Substitutions in a nanobody modelled against Spo0A

An arginine on a helix of the target, set among hydrophobic side chains, lay against the nanobody's CDR3 loop in the starting model. The target was a sporulation initiation factor Spo0A C-terminal domain-containing protein from Eubacteriales, and the binder was a 122-residue nanobody (VHH). All structures and outcomes here were computed, and none was confirmed by experiment.

Target sequence: MDAEQLLRHLGATGRLVGFQYAAYMIDRVVREPNDIQLITKRLYPETARRFHTSASAVERAVRTLVRVIWQKEDHSFFNEVVGVPLTHSPSVSDFIDMSAAFLRRLNAQENTDESAYPSK

Starting nanobody sequence: QVQLVESGGGLVQAGASLRLSCAASGSGVNIGVTRVGWYRQAPGKQRELVAAISSIGDSTNYADSVKGRFTISRDRAKNMVYLQMNSLKPEDTAVYYCNFRRVTYYSSESSWGQGTQVTVSS

Residues are numbered sequentially along each chain, without an antibody numbering scheme. At the start, the backbone of nanobody Tyr105 and Tyr106 hydrogen-bonded to that arginine, target Arg105, while nanobody Arg102 and Arg35 formed salt bridges with target Glu80 and Glu114, respectively. Each mutant was made from and compared with the template, meaning the best design up to that point.

(1) I56T+S107N+S108R was predicted to bind worse, and the starting design remained the template. Ile56 in CDR2 had packed against target Met1, His9 and Phe77, whereas the two CDR3 serines only grazed target Arg105. The mutant could not be placed with confidence. A smaller, polar threonine may have covered the largely nonpolar patch poorly, or the new arginine may have been repelled by target Arg105.

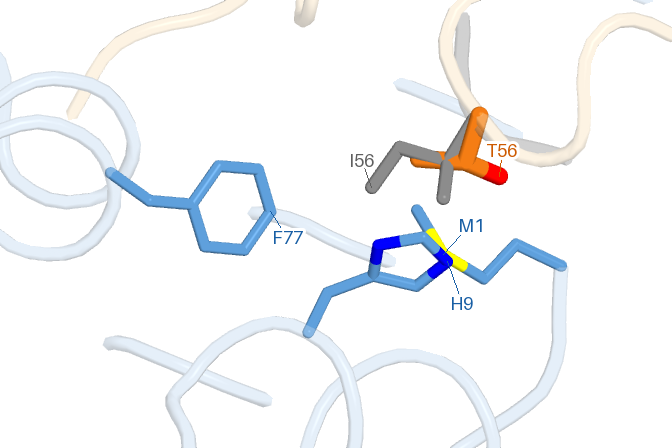
I56T overlaid on the template's pose beside target Met1, His9 and Phe77, with the old side chain in gray, the new one in orange and target residues in blue. Dashes in these pictures mark polar contacts in a single prediction; the text counts only contacts that most of the models share.

(2) S54N had higher predicted affinity and became the template. Neither serine nor asparagine at this CDR2 position made a stable contact with the target. The improvement belonged to this one substitution, but its contacts did not explain it.

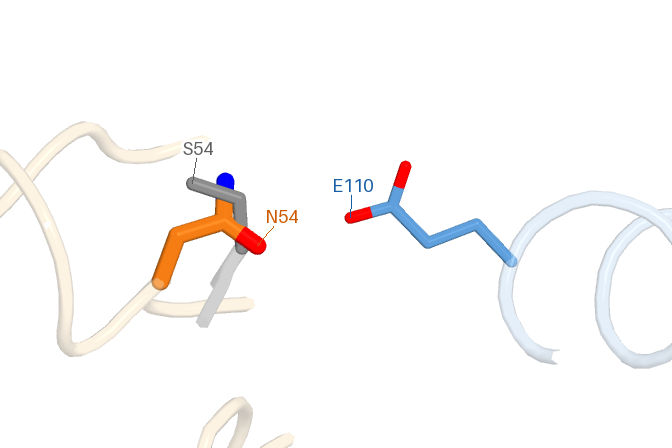
S54N shown with target Glu110.

(3) G32I+N54L+N99Y lowered predicted affinity and was set aside. In CDR1, Ile32 packed against target Phe77 and Glu80, where glycine had only brushed Glu80. Leu54 reached target Leu106, while Tyr99 in CDR3 lacked even the asparagine's faint contact with target Asp113. The pose shifted, separating nanobody Ile31 from target Gly83 and nanobody Thr34 from target Phe102 and Leu106. The added bulk may have displaced existing packing rather than supplemented it.

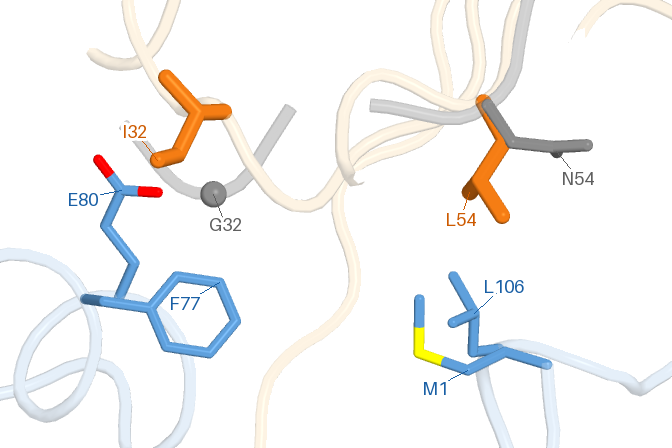
G32I and N54L near target Phe77, Glu80 and Leu106, with the template overlaid on the mutant's pose.

(4) R35S+R101S was predicted to bind far worse and was discarded. In the current template, Arg101 in CDR3 packed against target Gln109 and Asp113 and formed a salt bridge with the latter, while Arg35 in CDR1 had no consistent partner. No reliable pose emerged for the mutant. Short, neutral serines probably lacked the reach and charge suited to this acidic stretch, though the two losses could not be separated.

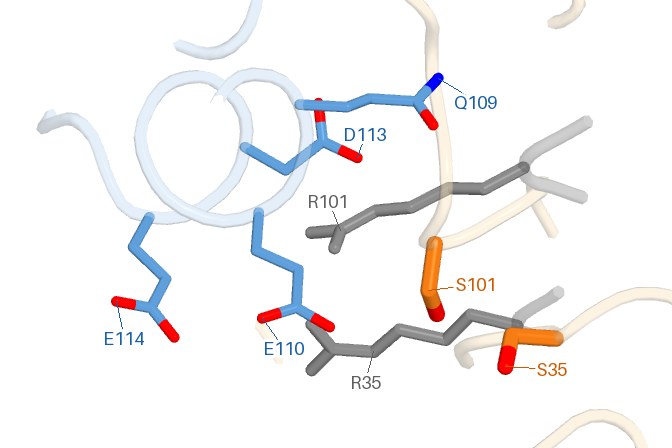
R101S and R35S overlaid on the template's pose, with target Gln109, Glu110, Asp113 and Glu114.

(5) N30R left predicted affinity about the same and was not retained. Like the asparagine, the CDR1 arginine only skimmed target Glu80, so opposite charges in proximity produced no salt bridge. Elsewhere, the backbone of nanobody Gly57 gained a hydrogen bond to target His9, and framework Trp112 lost its packing against target Pro118.

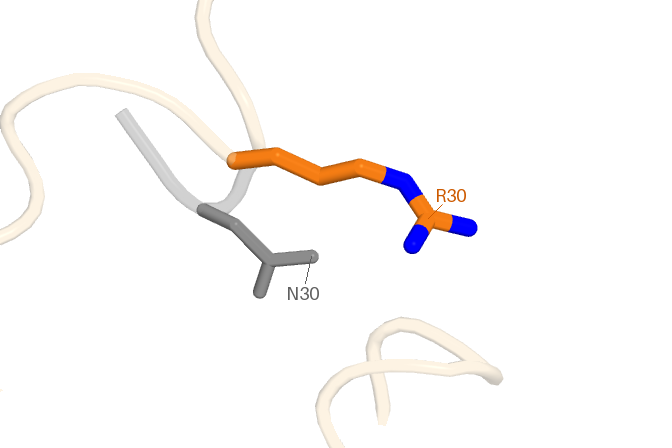
N30R, with no target residue near enough to be drawn.

(6) For S55Y+T104W, predicted affinity was much lower, and the template stood. Ser55 in CDR2 had lightly touched target His9, and Thr104 in CDR3 had rested against target Val82 and Gly83. The model found no trustworthy placement for the mutant. Both substitutions put a large aromatic group in place of a small side chain, so crowding at either site was a plausible cause.

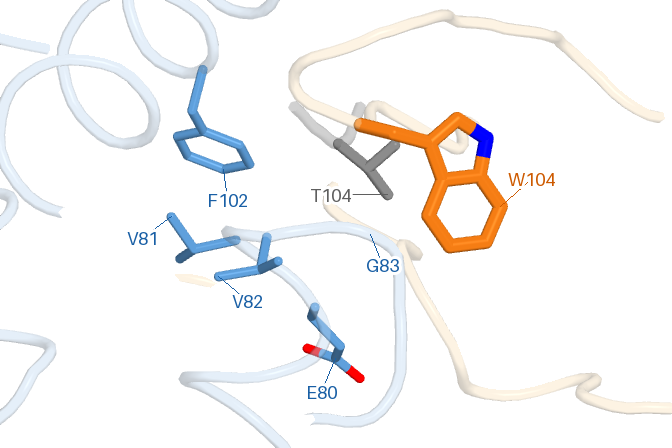
T104W among target Glu80, Val81, Val82, Gly83 and Phe102.

(7) Y106H+S108D, both in CDR3, was predicted to bind better and was carried forward. His106 preserved the backbone hydrogen bond to target Arg105 but gave up the tyrosine's packing against target Val84. Asp108, like the serine, made only glancing contact with target Arg105 and Gln109. Nanobody Arg101 exchanged its salt bridge with target Asp113 for a hydrogen bond to the backbone of target Arg105. A negative charge near that arginine may have helped, but neither substitution was tested alone.

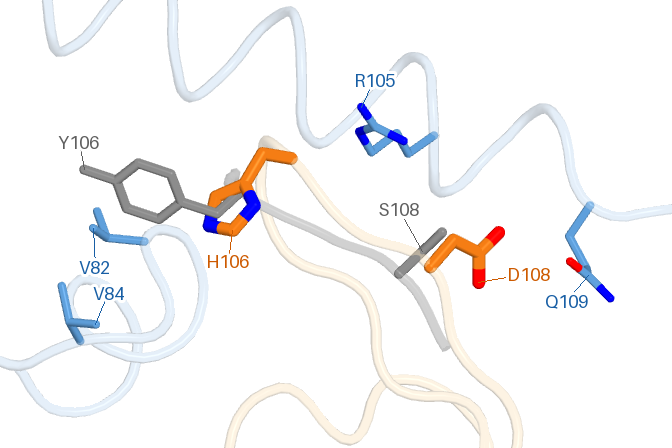
Y106H and S108D beside target Val82, Val84, Arg105 and Gln109.

(8) V103A+D108T+S110N gave far lower predicted affinity and was dropped. Of these CDR3 residues, Val103 had packed against target Phe102, Arg105 and Leu106, Asp108 had sat loosely beside target Arg105, and Ser110 had no lasting contact. The mutant's pose was too uncertain to interpret. It removed both nonpolar bulk and a negative charge near target Arg105, and either loss might have contributed in this setting.

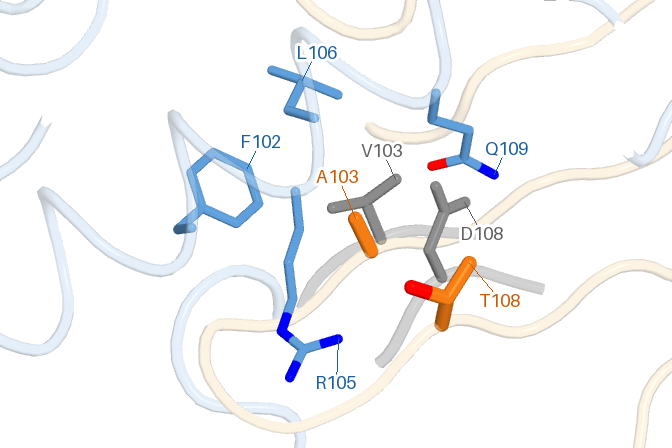
V103A and D108T with target Phe102, Arg105, Leu106 and Gln109.

(9) V103A+Y105T+D108T was predicted to bind worse, leaving mutant 7 as the template. Ala103 still touched target Arg105 and Leu106 and gained a backbone hydrogen bond to target Gln109, but lost target Phe102. Thr105 kept the tyrosine's contacts and added hydrogen bonds to the backbone of target Val81 and Met98, while Thr108 remained peripheral. The pose moved, and nanobody Thr34 and Arg101 lost their contacts with target Phe102 and Leu106 and with the target Arg105 backbone, respectively. The new bonds apparently did not compensate.

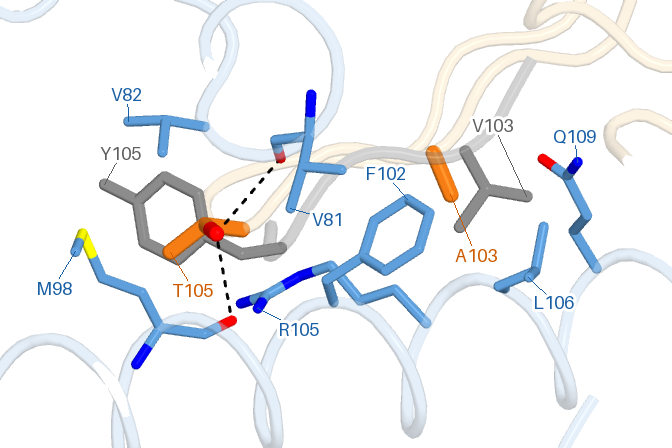
Y105T and V103A with target Val81, Val82, Met98, Phe102, Arg105 and Leu106.

(10) Predicted affinity fell sharply with T34P+I56F+Y105F, which was not kept. Pro34 in CDR1 lost the threonine's packing against target Phe102 and Leu106. Phe56 extended its contacts to target Phe77 and Leu106, and Phe105 added packing against target Val81, Ser99 and Phe102. As the pose shifted, nanobody Arg101 lost its bond to the target Arg105 backbone. Proline may have distorted CDR1; whatever the cause, broader aromatic contact did not rescue the mutant.

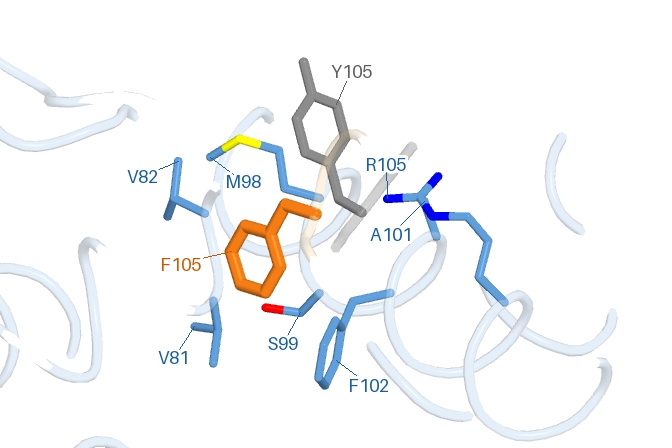
Y105F among target Val81, Val82, Met98, Ser99, Phe102 and Arg105.

(11) T34N+I56E+D108P was predicted to bind much worse, so the template was unchanged. Thr34 had lain against target Phe102 and Leu106, Ile56 against target Met1, His9 and Phe102, and Asp108 at the edge of target Arg105. No dependable pose was obtained. An amide and a carboxylate were probably poor matches for the mostly hydrophobic surface, and proline may also have constrained CDR3.

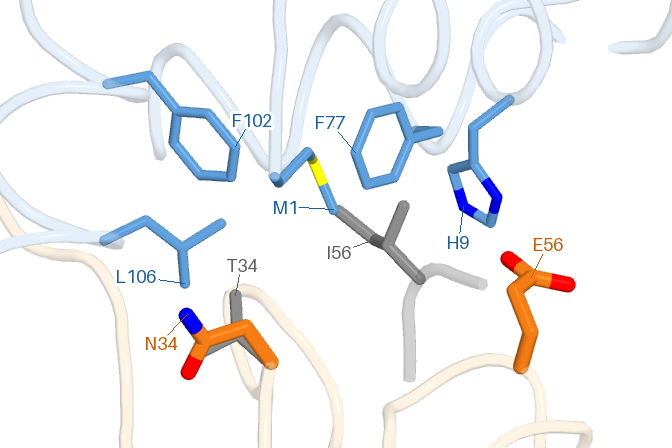
I56E and T34N overlaid on the template's pose, with target Met1, His9, Phe77, Phe102 and Leu106.

(12) N30R+G57K+V103A raised predicted affinity and became the template. In a shifted pose, Arg30 formed salt bridges with target Glu73 and Glu80, hydrogen-bonded to target Ser76 and packed against target Phe77; the asparagine had made no stable contact. Lys57 in CDR2 reached target Glu110, and nanobody Ile31 settled against target His9 and Phe77. Ala103 held target Phe102, Arg105 and Leu106 only loosely, and nanobody Thr34 left target Phe102 and Leu106. Since N30R alone had been neutral in mutant 5, its engagement of the acidic patch seemed to depend on the other substitutions present.

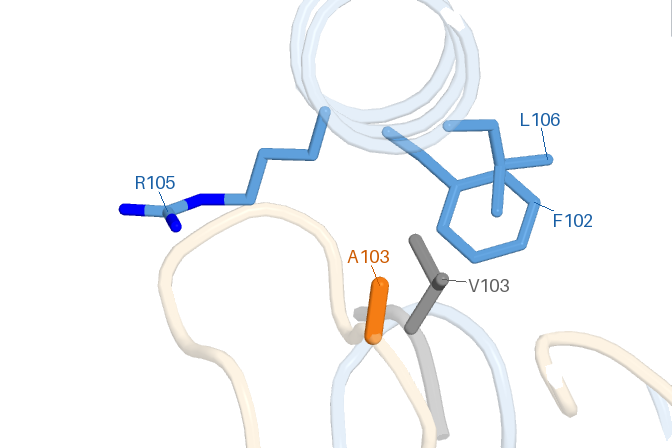
V103A facing target Phe102, Arg105 and Leu106.

(13) S27L made no appreciable difference to predicted affinity and was not adopted. The CDR1 serine had just grazed target Glu80, whereas leucine packed against target Asn79, Glu80, Gly83 and Val84. Nanobody Arg35 also gained hydrogen bonds to the backbone of target Gln109 and Thr112. The added contacts did not account for the flat result.

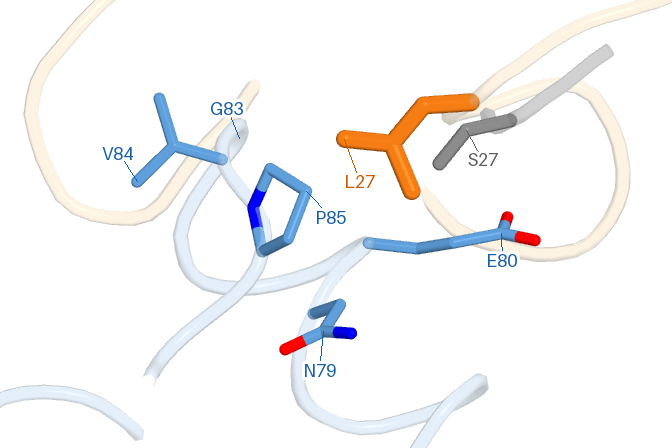
S27L alongside target Asn79, Glu80, Gly83, Val84 and Pro85.

(14) I31N+A52K+S107E had far lower predicted affinity, and mutant 12 remained the template. Ile31 in CDR1 had packed against target His9, Phe77 and Phe102, with its backbone hydrogen-bonded to target Glu80. Ala52 in CDR2 and Ser107 had made little or no contact. The mutant had no well-defined pose. Placing a polar amide among aromatic rings was a likely liability, although the two new charges could also have mattered.

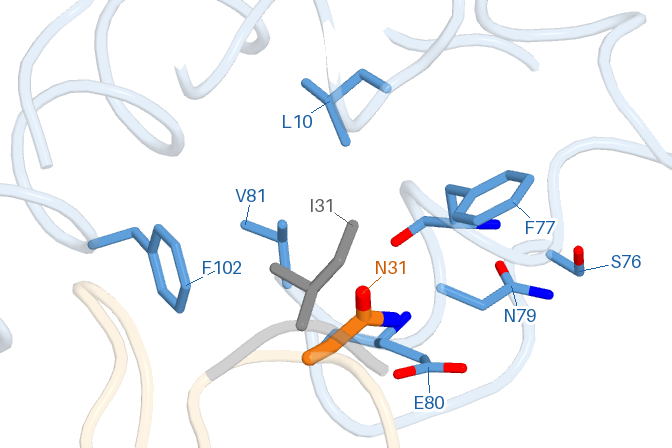
I31N overlaid on the template's pose, with target Leu10, Phe77, Glu80, Val81 and Phe102.

(15) S27L+Y105T+H106Y was predicted to bind better and replaced the template. Leu27 packed against target Asn79 and Glu80. Thr105 retained the backbone-to-backbone bond with target Val81 and packing against target Val82 and Met98, trading contact with target Ala101 and Phe102 for a hydrogen bond to the Met98 backbone. The restored Tyr106 added packing against target Val82. The backbone of nanobody Gly28 and Val29 bonded to target Glu80, in place of that of Ile31. S27L alone had been neutral, which suggested a role for the CDR3 pair or for the combination.

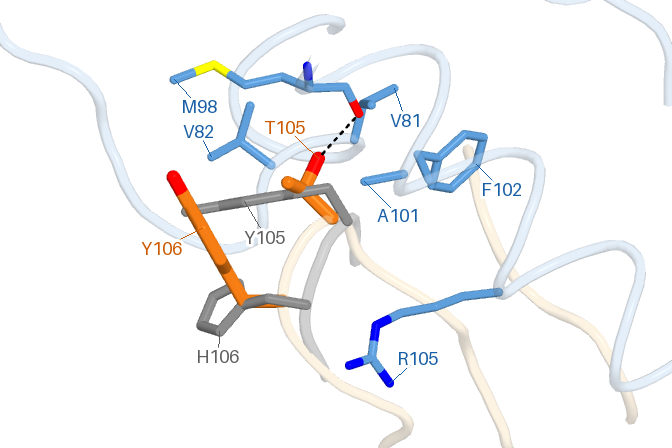
Y105T and H106Y with target Val81, Val82, Met98, Ala101, Phe102 and Arg105.

Mutant 15 was the best design overall, carrying S27L+N30R+S54N+G57K+V103A+Y105T+S108D relative to the start. It was predicted to bind far better than the starting nanobody, with a confidently modelled interface.

Final nanobody sequence: QVQLVESGGGLVQAGASLRLSCAASGLGVRIGVTRVGWYRQAPGKQRELVAAINSIKDSTNYADSVKGRFTISRDRAKNMVYLQMNSLKPEDTAVYYCNFRRATTYSDESSWGQGTQVTVSS

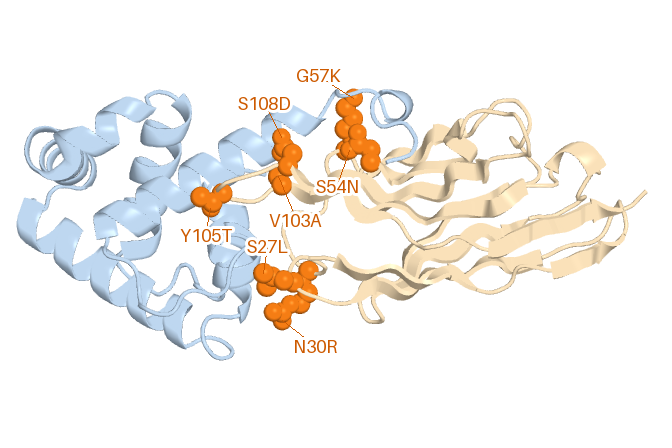
The final complex, with the target in pale blue, the nanobody in pale orange and side chains differing from the start as orange spheres.

The predictions favored a binder with basic residues on either side of a hydrophobic center. In the final model, nanobody Arg30 paired with target Glu73 and Glu80, while Arg35, Lys57 and Arg101 engaged the acidic stretch from target Glu110 to Glu114. Between them, a nonpolar side chain at nanobody position 31 covered target Phe77, Val81 and Phe102. In CDR3, small residues at 103 and 104, threonine or tyrosine at 105 and tyrosine or histidine at 106 were compatible with backbone bonds to target Val81 and Arg105. Nanobody Asp108 ultimately formed a salt bridge with that arginine.

The predictions disfavored mutants that made nanobody Ile31 polar, removed Arg35 and Arg101, placed large aromatics at 55 and 104, or replaced Thr34, Ile56 or Asp108. Because each of these changes came with others, the cautions applied most firmly to the combinations tested. Extra packing alone did not ensure higher predicted affinity, and the apparent value of a side chain depended on the rest of the design.